A tryptophan sits at one side of the binding site on CusF, a copper and silver efflux protein from Roseobacteraceae. Nearby are a group of methionines and strands bearing several lysines and arginines. The binder is a helical miniprotein of 94 residues. All structures and effects on binding described here are model predictions, and experiments might show something different.

Target sequence: MKHFVFAAALALAAAPALADGHFADGTITKIDPQWNKLTIDHGPLANLDMPAMRMVFEVSESVAIDDLAEGDRISFAADRVNGKLTVVEMAR

Starting binder: SMAAVMAVVQKALKEVMEENAEELVKKYEEALKKGKDKISKKEINKLFRKVRRRVEKRLGRKLTPKELMQAKMYVESQLLPGGLLDDLYKKYNQ

Predicted starting complex, target first:
Amino acid sequence: MKHFVFAAALALAAAPALADGHFADGTITKIDPQWNKLTIDHGPLANLDMPAMRMVFEVSESVAIDDLAEGDRISFAADRVNGKLTVVEMAR
Amino acid sequence: SMAAVMAVVQKALKEVMEENAEELVKKYEEALKKGKDKISKKEINKLFRKVRRRVEKRLGRKLTPKELMQAKMYVESQLLPGGLLDDLYKKYNQ
């Protein structure tokens, strides 16, 4: 019965290792919890063929933003989710 | 290159926003008062058509479908809280 192993393997500790996107560097310039958005002044996003610029992103449910502040330098992975630019993984 | 095209898009957006600043800021403020995070889709499309026209004139060619997708994504991002329109709105509220 392999489904019990899946339940025990809730990927709480492995989340950073499961991201398929490229990590980019950026500085947070605005945090909007009411819209679930971050504004990031970021370096190139190679996986999206996007140059360095400031963009507003959606935030994936898997990314915690409650301990971020404006001016924080972050490393993040972005992708298109349902046609919207989305932060899908973050490291600090 | 995509980076060169996006640089032209960035400049065009700033110019078009400055030329239409009062109207855009008013529409943005109205949207915020209604609990929305952006101006209407009609206004976004109107603005994007102005930006596209300016970009294509400067480049001397039409944008490819990929370039259009990137340009529209960038422009829409800049019309959200944290983007260029929000910067302009904050300047008007000083």

At the start, the binder's third helix lies across the site. Its M73 and Y74 cover the target's methionines, while Q70, S77 and Q78 hydrogen-bond to the target's backbone. In the following loop, L80 rests against the target's K37 and V56, and P81 against its W35. Binder D37, in another loop, also meets W35 and forms a salt bridge with target K37.

Each round changes the parent, meaning the best design so far, and is judged against it.

## Round 1: G83A

G83A is expected to reduce affinity. The binder's loop glycine only grazes the target's R54 and V56, and alanine does no more. Binder D86 gains a salt bridge with target K30, but K66 and Q70 each lose a contact with target D49. The loop may need glycine's small size or backbone freedom, so the starting design stays the parent.

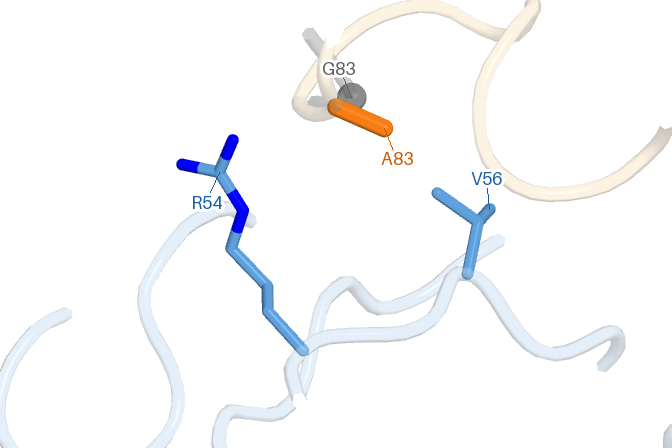
G83A beside the target's R54 and V56, with the old side chain in gray, the new one in orange and target residues in blue. Here and below, any dashes link polar atoms that lie close in one sampled model; the text goes by what most predictions agree on, which may be fewer bonds.

## Round 2: D37E+P81F

With D37E+P81F, the modelled interaction gets much weaker. Both binder positions originally touch the target's W35, and D37 also pairs with its K37. The variant has no reliable placement on the target, so there are no new contacts to read, and this round cannot separate the two changes.

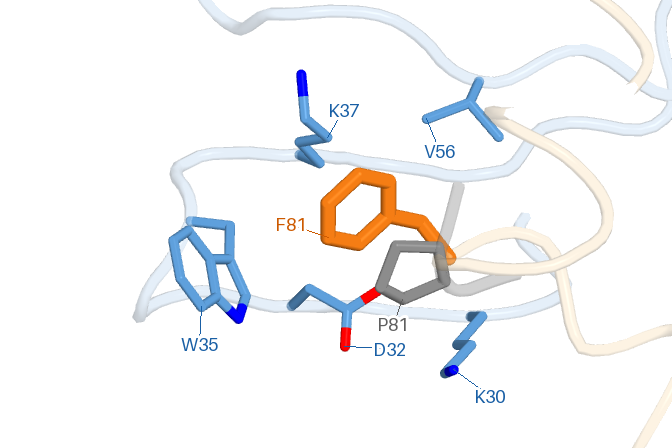
P81F with the target's K30, D32, W35, K37 and V56.

## Round 3: P81V

P81V is predicted to be strongly deleterious. The parent's proline lies against the target's W35, whereas the valine variant finds no convincing binding position. Valine is similarly small and nonpolar, so those properties alone seem insufficient. Proline's ring restricts the backbone and stacks well on aromatic rings, and either feature could matter.

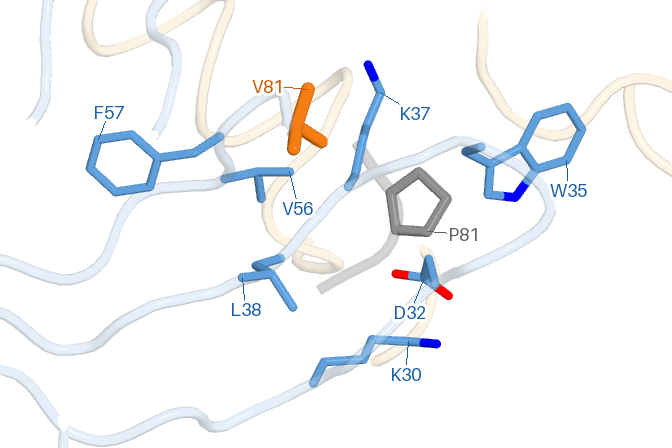
P81V laid onto the parent's pose, with the target's K30, D32, W35, K37, L38, V56 and F57.

## Round 4: P81N

P81N is predicted to destabilize the complex severely. The proline that meets the target's W35 gives way to a polar amide, and the binder's position becomes uncertain. Aromatic, branched and polar replacements have now fared alike, which suggests a need for proline itself.

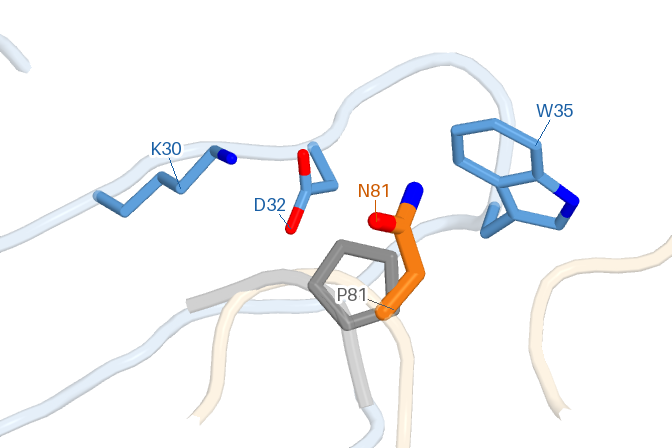
P81N near the target's K30, D32 and W35.

## Round 5: G35S+P81N

A large drop in affinity is expected from G35S+P81N. In the parent, binder G35 brushes the target's W35 and P81 rests on it. The variant has no dependable bound arrangement. Since P81N does this alone, all we learn about the serine is that it offers no rescue.

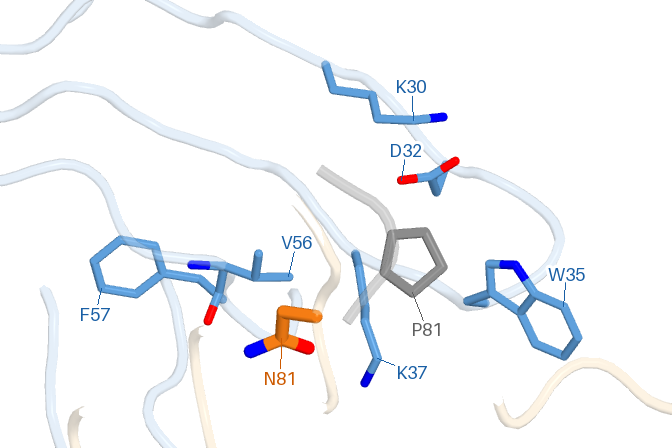
P81N laid onto the parent's pose, with the target's K30, D32, W35, K37, V56 and F57.

## Round 6: E29D

E29D is expected to enhance affinity greatly. Neither acid at this position in the binder's first helix keeps contact with the target, so the differences lie elsewhere. Binder L32 now meets target W35, and Q70 lies against target M50. Meanwhile, binder M2 leaves target D49, Y74 leaves target M55, and D37 comes near the target's like-charged E58.

The shorter side chain may let the helix settle differently beside the tryptophan, though the contacts do not establish a cause. E29D is carried forward into the new parent.

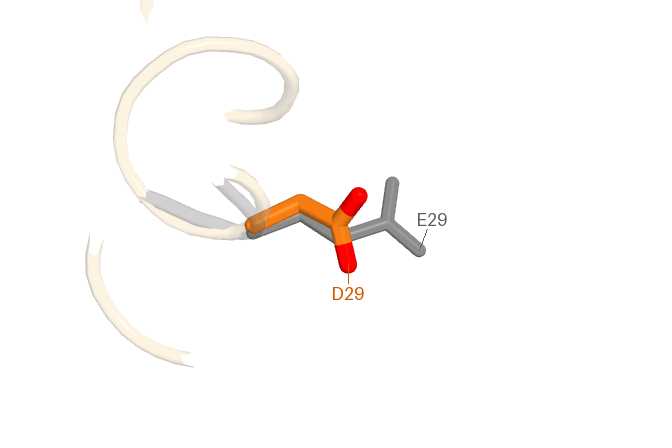
E29D, with the old binder laid onto the new pose and no target residue close enough to draw.

## Round 7: S77F+Q78F

The modelled interaction becomes far weaker with S77F+Q78F. In the parent, these third-helix residues hydrogen-bond to the backbone of the target's V56 and R54, respectively. The variant cannot be placed with confidence. Phenylalanine side chains cannot make such bonds and may be too bulky this close to a strand, but either change could be responsible.

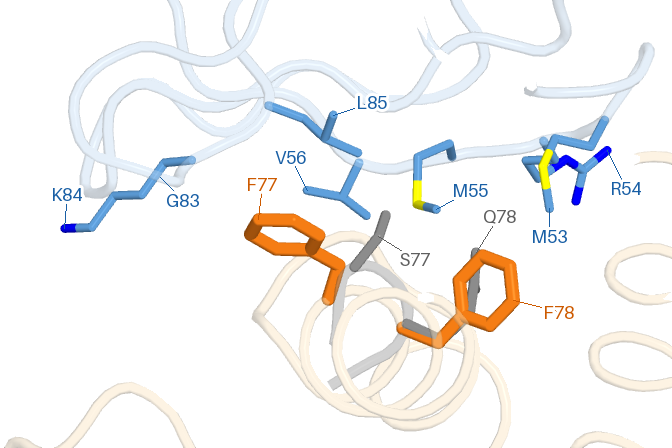
S77F+Q78F with the target's strand from M53 to V56, and its G83, K84 and L85.

## Round 8: Q70F+M73I

Q70F+M73I is predicted to be highly deleterious. Binder F70 still touches the target's L48 and M50, but lacks the glutamine's hydrogen bonds to the backbone of L48 and D49. Binder I73 contacts target R80 and L85 without reaching M50 as the methionine did, and L32 loses target W35. Nonpolar contact may be a poor trade for backbone hydrogen bonds, although the rigid, branched isoleucine could also be at fault.

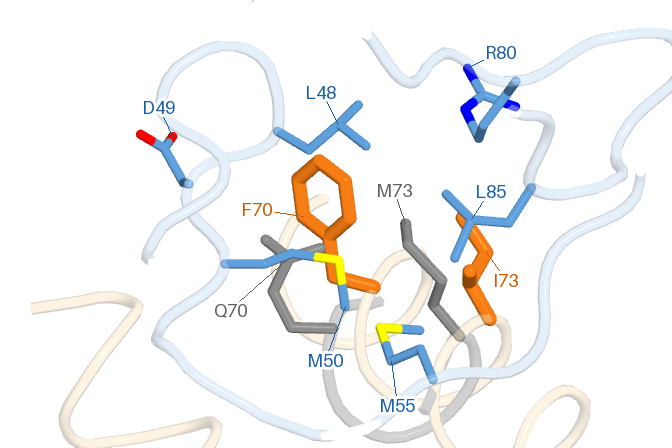
Q70F+M73I among the target's L48, D49, M50, M55, R80 and L85.

## Round 9: M17I+Y92R

M17I+Y92R is predicted to stabilize the complex. The positions lie in the binder's first and fourth helices, and neither has lasting contact with the target before or after. Binder K66 and S77 even lose some packing, against target D49 and M55 respectively. The contacts do not explain the gain, and neither change can be credited alone. Both join E29D in the parent.

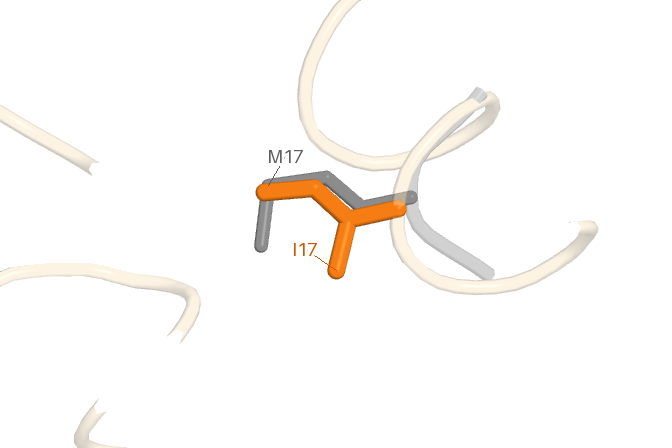
M17I, with no target residue near enough to be shown.

## Round 10: D37I+G82D

D37I+G82D is expected to reduce affinity sharply, leaving no trustworthy model of the complex. Isoleucine cannot keep the salt bridge from binder D37 to target K37. Binder G82 hydrogen-bonds through its backbone to target T39, and an aspartate there might distort the loop or repel the target's D32. Both explanations remain open.

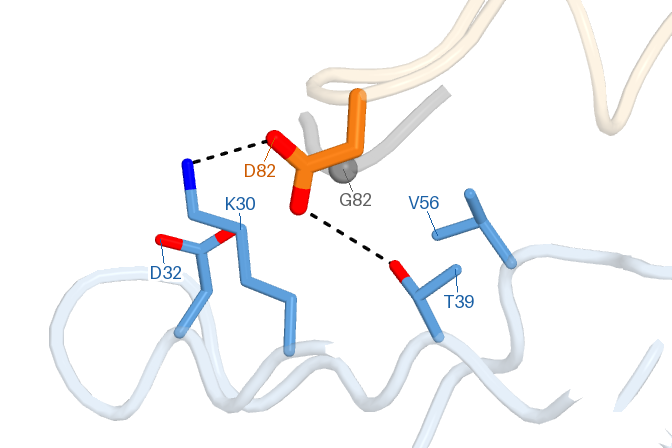
G82D with the target's K30, D32, T39 and V56.

## Round 11: D37E+Y74K

With D37E+Y74K, the modelled interaction gets weaker. Binder E37 keeps the aspartate's contacts with target W35 and K37 and adds a salt bridge to target K84. Binder K74 touches target M53, as the tyrosine did, and also M55. Added contacts need not be favorable overall: a charged lysine may suit these methionines less well than an aromatic ring, though this pair cannot show that by itself.

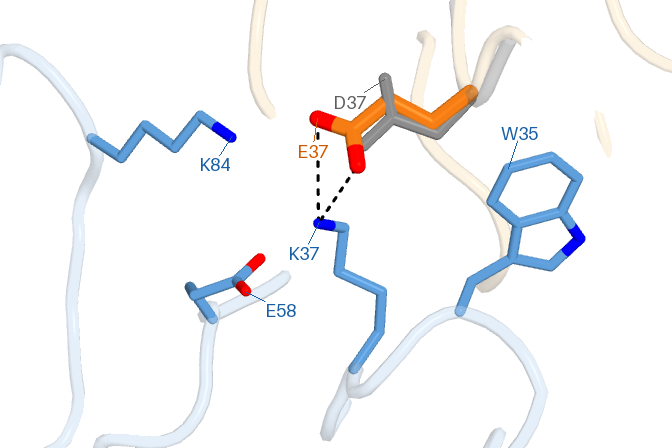
D37E with the target's W35, K37, E58 and K84.

## Round 12: L32K+L80F

L32K+L80F is predicted to destabilize the complex substantially. Binder K32 gives up the leucine's contact with target W35. Binder F80 keeps the target's K37 and V56 as neighbors, but S77 loses its hydrogen bond to V56, and A3 leaves target P51. Poorer cover of the tryptophan and crowding by the larger ring are both plausible causes.

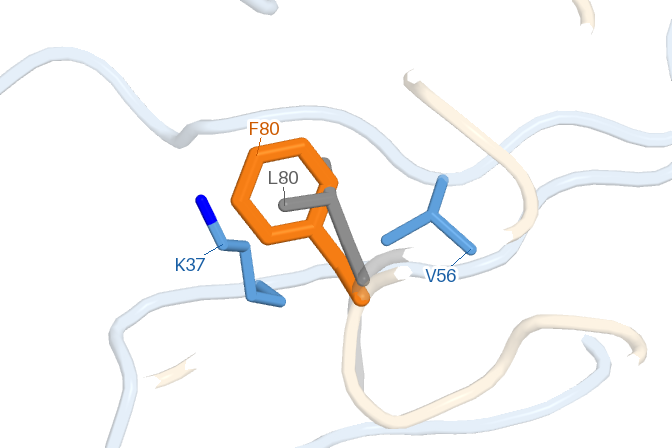
L80F beside the target's K37 and V56.

## Round 13: A3W+M6Q

For A3W+M6Q, the prediction is strongly deleterious. These first-helix positions keep their partners: both touch target P51, and position 6 also touches target M53. Binder M2 and K66 even gain contact with target D49, so the contacts give no clear explanation. Tryptophan may be too large here, or glutamine too polar for a proline and methionine surface.

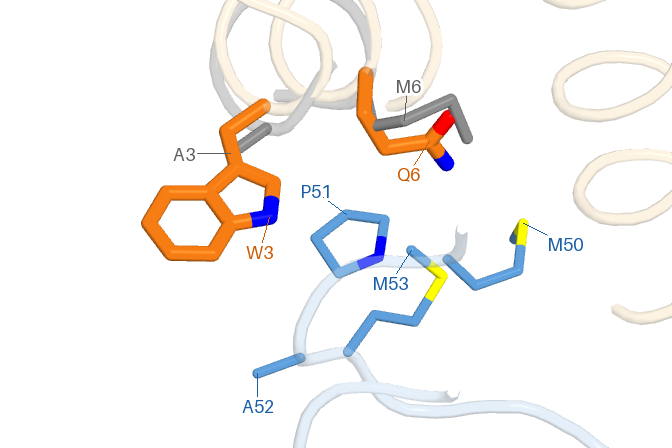
A3W+M6Q with the target's M50, P51, A52 and M53.

## Round 14: Q10H

Q10H makes the modelled interaction much weaker. The binder's first-helix glutamine only skims target M53, and histidine makes no steady contact. Binder M73 loses target M50 and G82 loses its hydrogen bond to target T39, although other packing appears, including Y74 against target M55. The rigid ring may disturb how the binder's helices sit, with effects well beyond position 10.

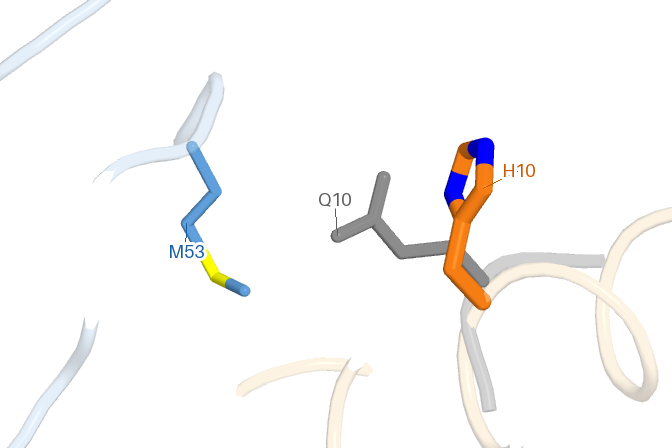
Q10H and the target's M53.

## Round 15: G83F

G83F is expected to cause a large loss of affinity. In the current parent, this glycine lightly touches the target's K30 and V56, while the phenylalanine variant has no well-defined binding position. Together with G83A, this suggests that the loop has little tolerance for a side chain here.

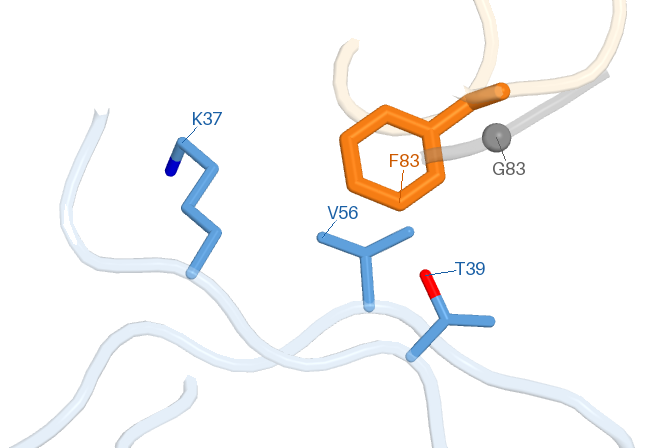
G83F with the target's K37, T39 and V56.

## Round 16: S77D+P81I

S77D+P81I is predicted to destabilize the complex greatly, and the binder shifts on the target. Binder D77 forms a salt bridge with target R80 in place of the serine's hydrogen bond to V56. Binder I81 leaves target W35 for V56, F57 and L85, and hydrogen-bonds to K37 through its backbone. Binder L32 and D37 lose W35 too. The new contacts apparently cannot make up for leaving the tryptophan. This fits the other replacements of P81, though S77D may contribute.

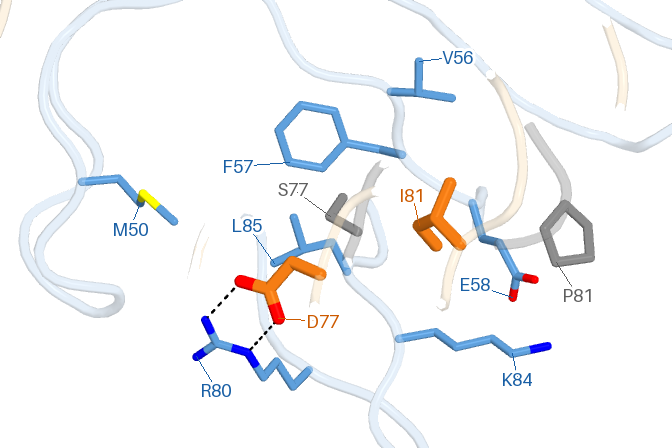
S77D+P81I, with the old binder laid onto the new pose, beside the target's M50, V56, F57, E58, R80, K84 and L85.

## Round 17: D37E

D37E on its own is predicted to be about neutral, and the parent is kept. Like aspartate, the glutamate touches target W35, pairs with target K37 and lies near target E58. Binder M73 also gains target M55. Either acid seems to serve, which points to Y74K as the likely liability in round 11 and is consistent with P81F causing the loss in round 2.

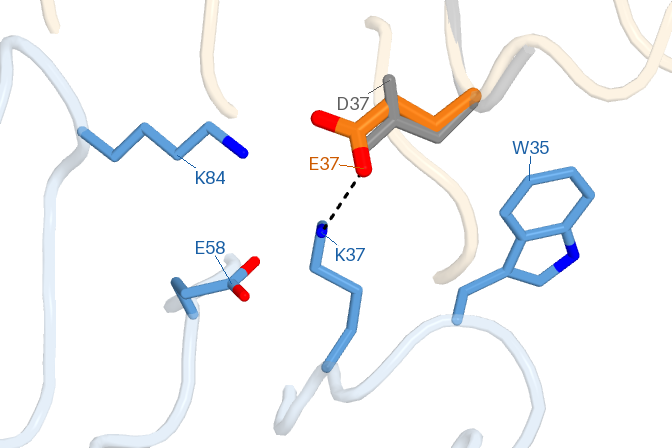
D37E alongside the target's W35, K37, E58 and K84.

## Round 18: Q10D

Q10D leaves the expected affinity essentially unchanged and is not adopted. The faint contact with target M53 disappears, while binder M2 gains target P51 and Y74 gains target M55. Histidine also lost the M53 contact, so its penalty more likely comes from the ring's size or shape.

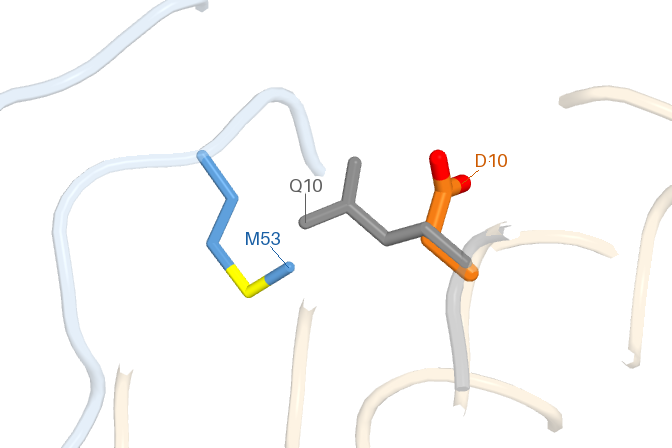
Q10D and the target's M53.

## The resulting design

The best design is the parent from round 9, carrying M17I+E29D+Y92R. Its interface is modelled with confidence, and its predicted binding is much stronger than that of the starting design, even though none of the changed residues steadily touches the target.

Final binder: SMAAVMAVVQKALKEVIEENAEELVKKYDEALKKGKDKISKKEINKLFRKVRRRVEKRLGRKLTPKELMQAKMYVESQLLPGGLLDDLYKKRNQ

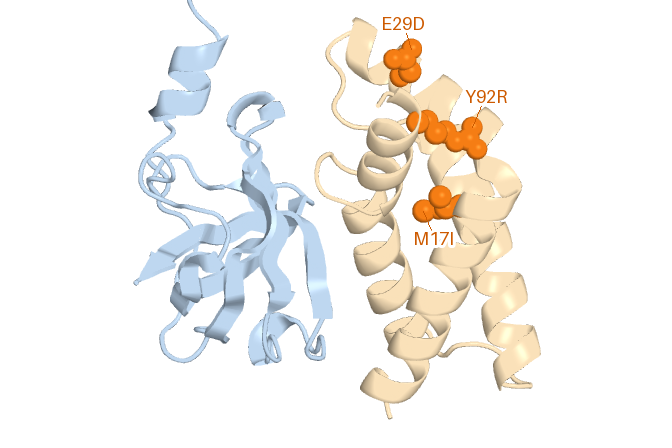
The whole final complex, with the target in pale blue, the binder in pale orange and the side chains that differ from the start as orange spheres.

## What this target wants

The predictions favor surrounding the target's W35 with proline at binder position 81, leucine at 32 and either acid at 37, which also pairs with target K37. The evidence is clearest for proline. In the same loop, they favor glycine at 83 and, less certainly, L80 against target V56 and G82 bonded to target T39.

Along the third helix, the favored pattern has polar Q70, S77 and Q78 reaching the target's backbone, with M73 and Y74 covering its methionines. Binder A3 and M6 supply nonpolar contact around target P51. These preferences rest on paired changes, so individual contributions are uncertain. Salt bridges from binder K66 to target D49 and from D87 to target K30 complete the interface, but are not tested directly.

The predictions argue against replacing P81, adding a side chain at 83, putting histidine at 10 or lysine at 74, and trading backbone hydrogen bonds for aromatic bulk. They favor preserving the existing contacts while exploring positions just outside the interface, where the predicted gains in this run arise.